A tyrosine at the very end of the chain was the most distinctive residue of the site examined on 7,8-dihydroneopterin aldolase from Alteromonadaceae, an enzyme of folate biosynthesis. The rest of the site was largely helical, with loop residues and a strand arginine alongside.

The target sequence was: MEQIFITGLKIDTLIGVYDWERTRRTELEVDLTLEADLSKAMTSDDVADTIDYAAVAGHVQAIAAQSSFELLEALGKAILDAVLTAFPVKGATLRIIKPGILPDAKQVGIQMSRARY

The variants descended from an 80-residue minibinder with the sequence: DEDENLSPEEERELLRRTYVRRVLIALAIDQGVDPDDPEGTARILANPKNRRNILTIAGAAVELEVERRRARRAARAAAQ

In silico complex, binder last:
């Protein structure tokens, strides 16, 4: 079982604990790790046998751009559900990161995982 | 996906129905609802936030699958 990771991916989304009237888009960073069986791609050297991580990144960005959740947890669940729906991965781990929100911390965020049985 | 009699619009609609059902089933399971219970799933769909989420995820999945099918068709044509 191998992992593909995408770090520092920028997303734009409507996110906030207040009502929709504060609906300016927020830029967040995500880190995504995908669990996948890449043994065939390792032997075949054929892009058709691997996970198209550029498509994953675009998919994550598209879901976020169409989302208007209040909570990062709900956004994170939607992103993970979308990845598991559209790509043949065994599981995924997502971090959603807001850099610079606390003066004495580099970043604040949440991390979530989902697996396919 | 080998049905070449479908227009692009018809293909998208069939895929949309498939992915909507798939996402609804997953959402029902997450909420402890029997996906075969029509009253339970109707309550999920009655919530506009659930409907929007289902349609967003399903719509994005449809677009990916349409592009994959087009790429496969183009690759087969190039191999002839």
């Amino acid at each position: 079982m191998e992992q593909i990771f995408i770090t520092g991916l920028k997303i734009d989304t409507l996110i906030g604990v207040y009502d929709w009237e504060r609906t300016r888009r927020t830029e967040l960073e995500v880190d995504l790790t995908l669990e996948a069986d890449l043994s065939k791609a390792m032997t075949s050297d054929d892009v058709a046998d691997t996970i198209d991580y550029a498509a994953v990144a675009g998919h994550v960005q598209a879901i976020a751009a169409q989302s208007s959740f209040e909570l990062l947890e709900a956004l994170g669940k939607a992103i993970l559900d979308a990845v598991l729906t559209a790509f043949p991965v065994k599981g995924a781990t997502l971090r959603i990161i807001k850099p610079g929100i606390l003066p004495d911390a580099k970043q604040v965020g949440i991390q979530m995982s989902r697996a396919r049985y | 996906d080998e049905d070449e009699n479908l227009s692009p619009e018809e293909e998208r609609e069939l895929l949309r129905r498939t992915y909507v059902r798939r996402v609804l089933i997953a959402l029902a399971i997450d909420q402890g609802v029997d996906p075969d219970d029509p009253e339970g799933t109707a309550r999920i769909l009655a919530n506009p936030k659930n409907r929007r989420n289902i349609l967003t995820i399903a719509g994005a999945a449809v677009e990916l699958e349409v592009e994959r099918r087009r790429a496969r068709r183009a690759a087969r044509a190039a191999a002839q």

None of these binders was made or assayed, and all structures and effects on binding were computed rather than measured. Substitutions were always made in the binder, and each design was compared with the best one up to that point, termed the working design. The starting binder first held this role, although it could not be placed reliably on the target.

The first design combined R to S at position 52 with I to Y at position 57, both in helix 3, and was predicted to impair binding. It removed a positive charge and exchanged a branched aliphatic side chain for a larger aromatic one. Neither binder had a dependable modelled position, so contacts could not explain the result, and the pair was discarded.

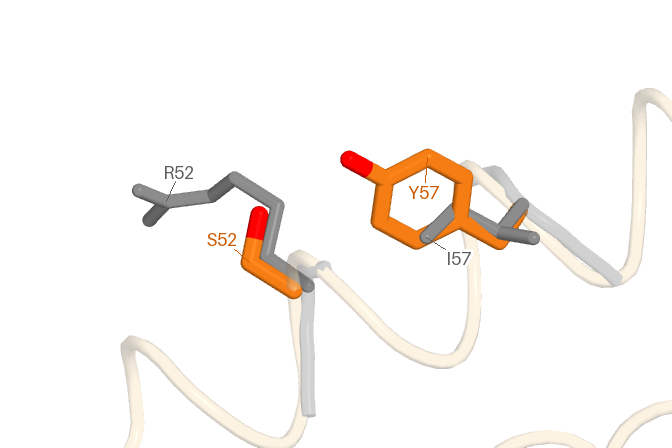
R to S at position 52 and I to Y at position 57, with the old binder laid onto the new pose, old side chains in gray and new ones in orange; target residues, blue in other close-ups, were too distant to draw. Only one of the repeated predictions is pictured each time, with dashes for its possible hydrogen bonds; the text goes by what most predictions agree on, which may be fewer bonds.

After A to D at position 26, in helix 1, the predicted affinity was higher. The binder now took up a defined position, with the aspartate grazing target T85 and R116. A carboxylate plausibly suited the nearby arginine better than a methyl group did, although no salt bridge was seen. This variant became the working design.

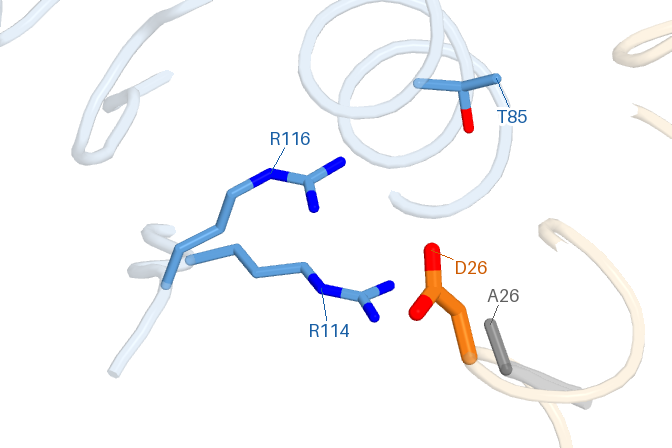
A to D at position 26, with target T85, R114 and R116.

In the design carrying R to P at position 22 and L to V at position 27, the modelled interaction was greatly weakened. Binder R22 had hydrogen-bonded to the backbone of target T85, and binder L27 had brushed target K77; afterwards the complex was no longer well defined. Proline cannot supply that bond and disrupts helices, and valine also favors helices less than leucine does. Either change may have disturbed helix 1, and neither was kept.

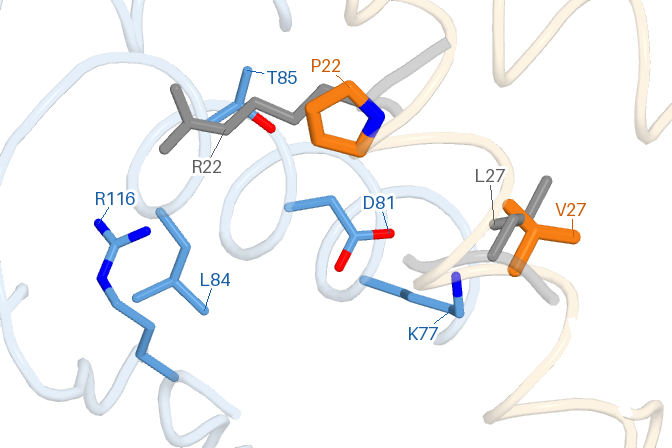
R to P at position 22 and L to V at position 27, with target K77, D81, L84, T85 and R116.

N to Y at position 53, in helix 3, was predicted to improve binding by a large margin. The asparagine had only skimmed target F69 and A78. The tyrosine packed against both and formed hydrogen bonds to target K77, D81 and the backbone of A78, suggesting that a ring tipped with a hydroxyl matched this junction of nonpolar and charged surface. In helix 1, binder D26 and I29 settled against target Y117, and binder D30 gained a hydrogen bond to it. Hydrogen bonds from binder R52 to target S68 and from binder R68 to the backbone of target A86 were lost. The substitution was carried forward.

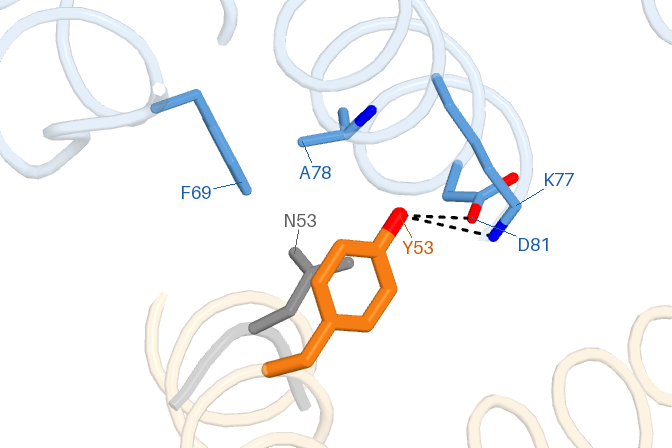
N to Y at position 53, with target F69, K77, A78 and D81.

After L to D at position 27, the expected affinity was about the same. Like the leucine, the aspartate made only glancing contact with target K77, and the opposite charges formed no salt bridge. Binder I57 gained packing on target A78, while binder Y53 lost its hydrogen bond to target K77. The working design kept its leucine.

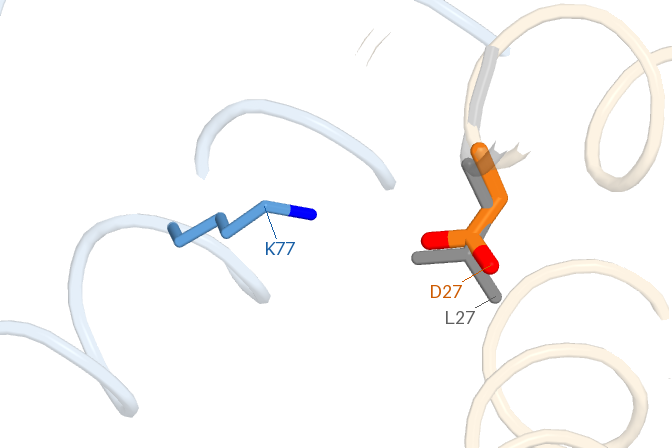
L to D at position 27, with target K77.

In the variant with D to A at position 26, the predicted interaction was weakened. The aspartate had rested against target Y117, whereas the restored alanine scarcely reached target Y117 and D81. New packing between binder R22 and target T85 did not compensate. Aspartate thus remained useful in the presence of binder Y53 and was retained.

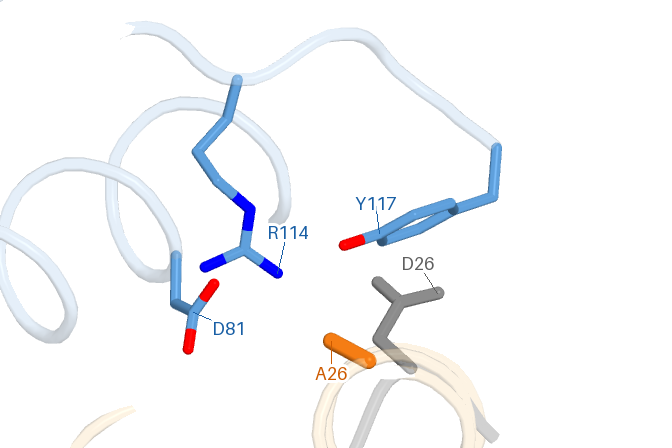
D to A at position 26, with target D81, R114 and Y117.

D to P at position 26 was predicted to impair binding. Proline still lay against target Y117, so that contact alone could not account for the preference for aspartate. The missing charge or strain within helix 1 may have been responsible, and the substitution was set aside.

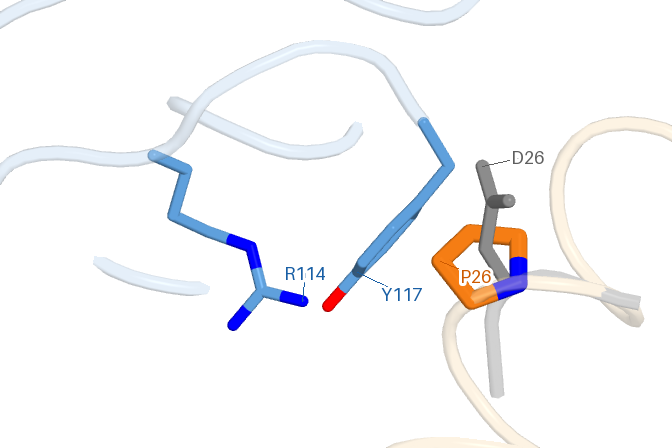
D to P at position 26, with target R114 and Y117.

After Y to K at position 19 and L to K at position 27, both in helix 1, the computed affinity was lower. At position 19, aromatic packing on target T85 gave way to a hydrogen bond with its backbone, while binder K27 found no lasting partner. Binder R22 gained packing on target T85 and a hydrogen bond to the backbone of target L84, but also approached the like charge of target R116. Binder Y53 lost its bond to target K77. Extra positive charge may have been unwelcome near these basic target residues, though the two substitutions were not separated. Both were dropped.

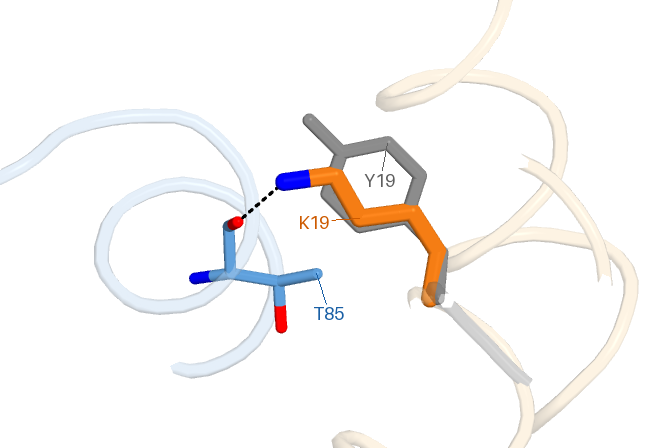
Y to K at position 19, with target T85.

With D to E at position 26, the modelled interaction was weakened. Glutamate kept the charge but gave up the packing on target Y117 and held no stable contact, while binder I57 shifted from target D81 to A78. Taken with alanine and proline, this suggested that the position needed both the charge and the short reach of aspartate, which stayed in place.

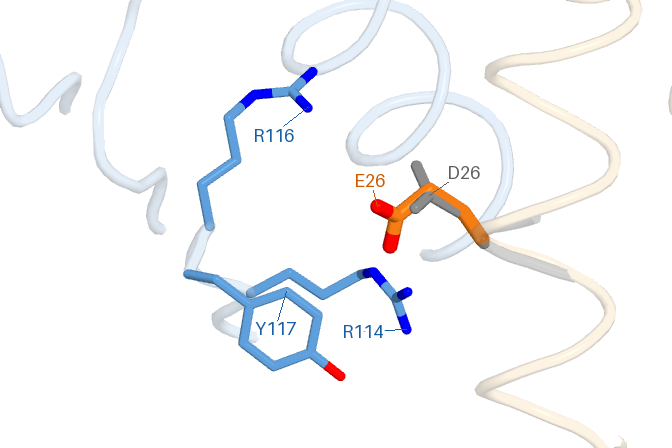
D to E at position 26, with target R114, R116 and Y117.

Y to T at position 19, together with A to F at position 60, was predicted to impair binding severely. The small threonine hardly reached target T85, on which the tyrosine had rested. In helix 3, the phenylalanine spread over target H59, A62, I63 and Q66, where alanine had met only I63. Binder Y53 meanwhile gained packing on target D81 but lost its packing on target F69 and its hydrogen bond to target K77. The added bulk may have shifted helix 3, although removal of the ring at position 19 could equally have mattered. The pair was not adopted.

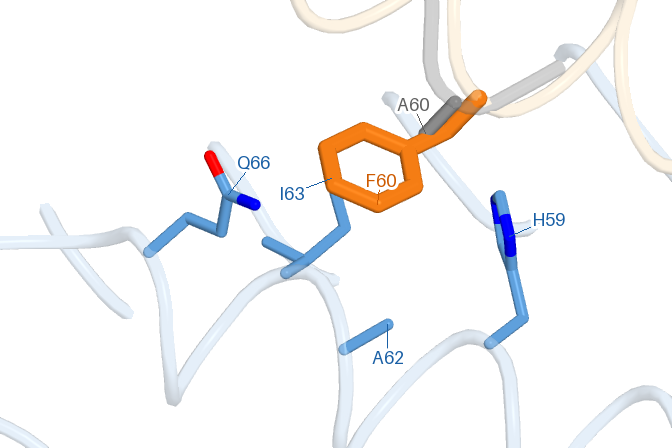
A to F at position 60, with target H59, A62, I63 and Q66.

After D to L at position 30, in helix 1, the predicted affinity was far lower. The aspartate had formed salt bridges with target K77 and R114, hydrogen-bonded to target Y117, and packed against that lysine and tyrosine. Leucine could offer only packing, and the binder no longer docked reliably. The polar interactions apparently outweighed any repulsion from nearby target D81, and the aspartate was kept.

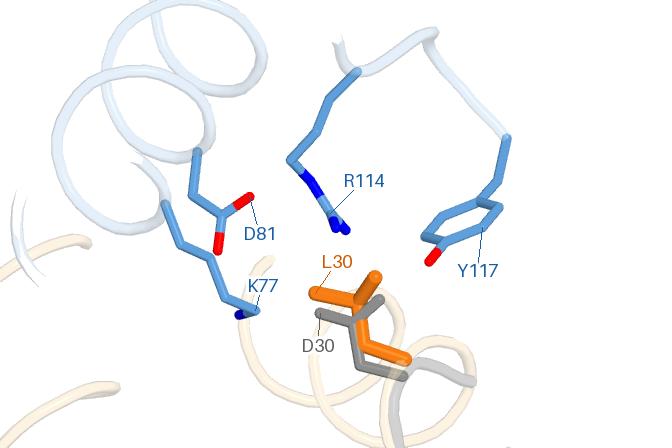
D to L at position 30, with the variant laid onto the earlier design's pose beside target K77, D81, R114 and Y117.

In the variant with I to V at position 29, the computed interaction was weakened. One carbon smaller, valine lost the isoleucine's contact with target Y117. The packing of binder D26 and the hydrogen bond of binder D30 to that tyrosine disappeared too, implying that these helix 1 residues held it cooperatively. The working design was unchanged.

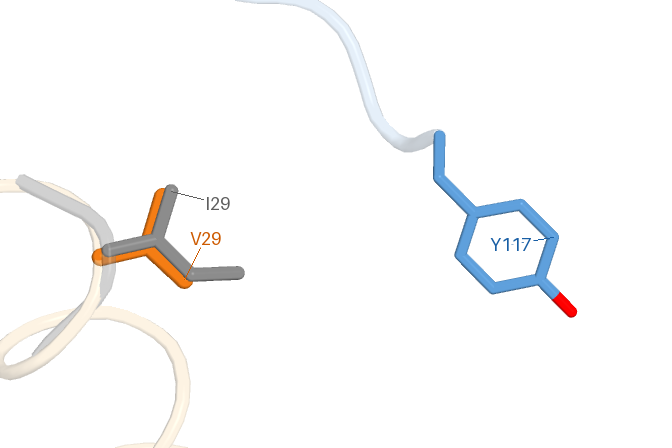
I to V at position 29, with target Y117.

Y to Q at position 19, combined with L to I at position 27, was predicted to cause a large loss of binding. The original residues had leaned on target T85 and brushed target K77, respectively, but the variant had no trustworthy placement. Since position 27 had tolerated aspartate, loss of the ring seemed the likelier cause, though an effect of the β-branched isoleucine could not be excluded. Neither was retained.

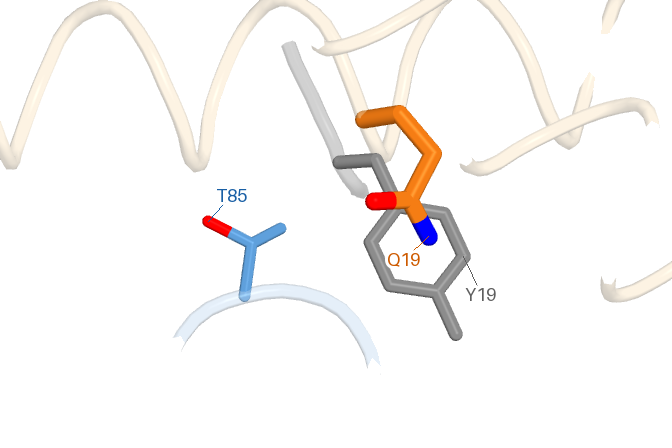
Y to Q at position 19, with target T85.

After N to D at position 47, the expected affinity was essentially the same. This loop position made no persistent contact with the target as either amide or acid. Binder I57 moved from target D81 to A78 without evident consequence, and the asparagine remained.

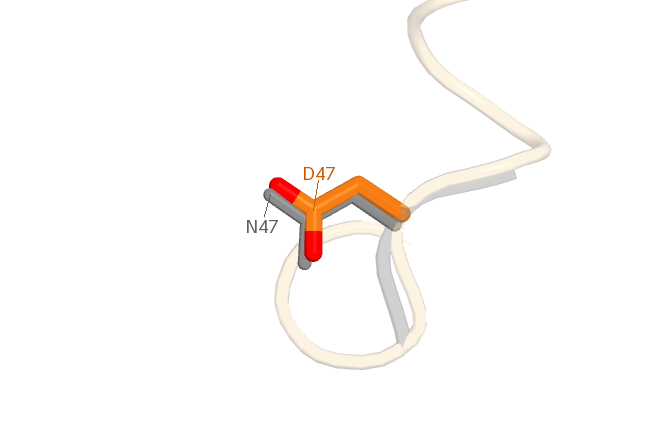
N to D at position 47, with no target residue near enough to draw.

In the design pairing Y to Q at position 19 with L to F at position 64, the predicted interaction was greatly weakened. Binder Y19 had covered target T85, and binder L64, in helix 3, had fitted against target H59 and F87; the variant yielded no dependable complex. Phenylalanine may have crowded those target rings, but the same glutamine had already accompanied a large decline, so the cost at position 64 remained uncertain. Both substitutions were discarded.

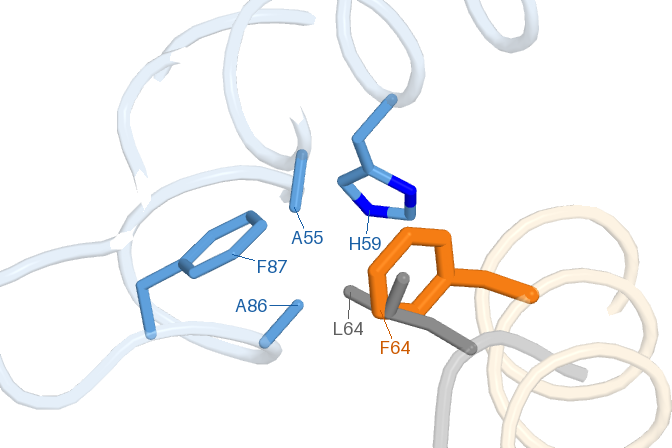
L to F at position 64, with target A55, H59, A86 and F87.

I to R at position 29, together with T to L at position 56, was predicted to improve binding. Arginine preserved the packing on target Y117, presumably because its long aliphatic stem provided the reach that valine lacked. In helix 3, threonine had only grazed target I63 and Q66, whereas leucine packed against both and against target F69, consistent with a better fit to this largely nonpolar patch. The backbone of binder D30 gained a hydrogen bond to target Y117, and binder I57 moved from target D81 to A78. Neither substitution could be credited alone, and both were carried forward.

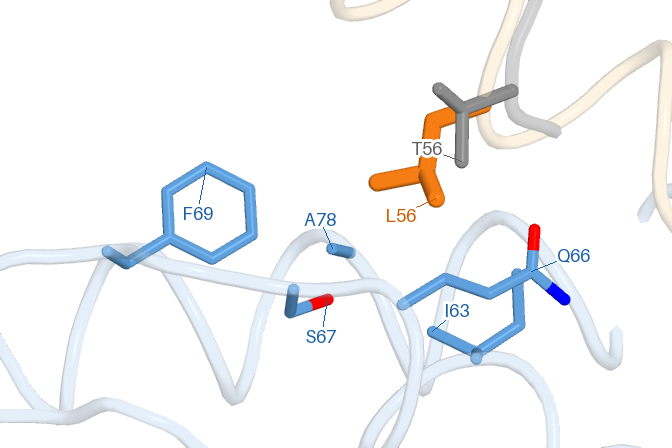
T to L at position 56, with target I63, Q66, S67, F69 and A78.

This design was the best of the series and was predicted to bind far better than the starting binder, with a confidently modelled interface. It carried A to D at position 26, I to R at position 29, N to Y at position 53 and T to L at position 56.

Its sequence was: DEDENLSPEEERELLRRTYVRRVLIDLARDQGVDPDDPEGTARILANPKNRRYILLIAGAAVELEVERRRARRAARAAAQ

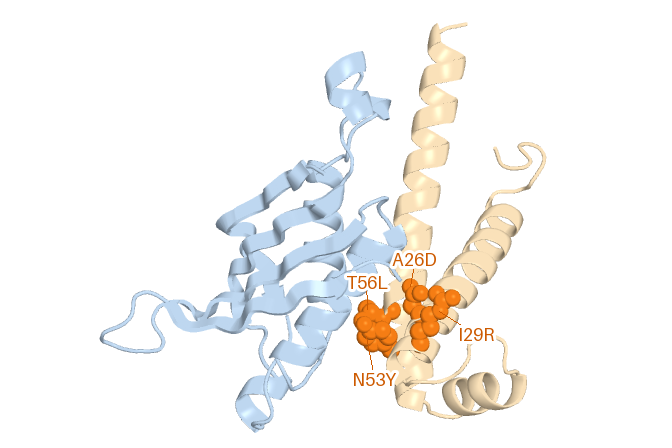
The whole final complex, with the target in pale blue, the binder in pale orange and the side chains that differ from the start as orange spheres.

Overall, the predictions favored a binder that engaged this target through helices 1 and 3. On helix 1, they called for aspartate at position 30 to pair with target K77 and R114, along with aspartate at position 26 and a sufficiently long side chain at position 29, all gathered around target Y117. Tyrosine at position 19 covered target T85, and every design lacking it fared worse, although each also carried a second substitution.

On helix 3, the clearest preference was for tyrosine at position 53, which joined packing on target F69 and A78 to hydrogen bonds with target K77 and D81. Aliphatic residues completed this face: binder L56 on target I63, Q66 and F69, binder I57 on target A78, A82 and T85, binder A60 on target I63, and binder L64 on target H59 and F87. Positions 27 and 47 accepted aspartate without benefit. The predictions disfavored replacing the aspartate at position 26 or 30, shortening the side chain at position 29 and placing proline in helix 1. More tentatively, on the evidence of paired substitutions, they also disfavored lysines at positions 19 and 27 and aromatic bulk at positions 57, 60 and 64.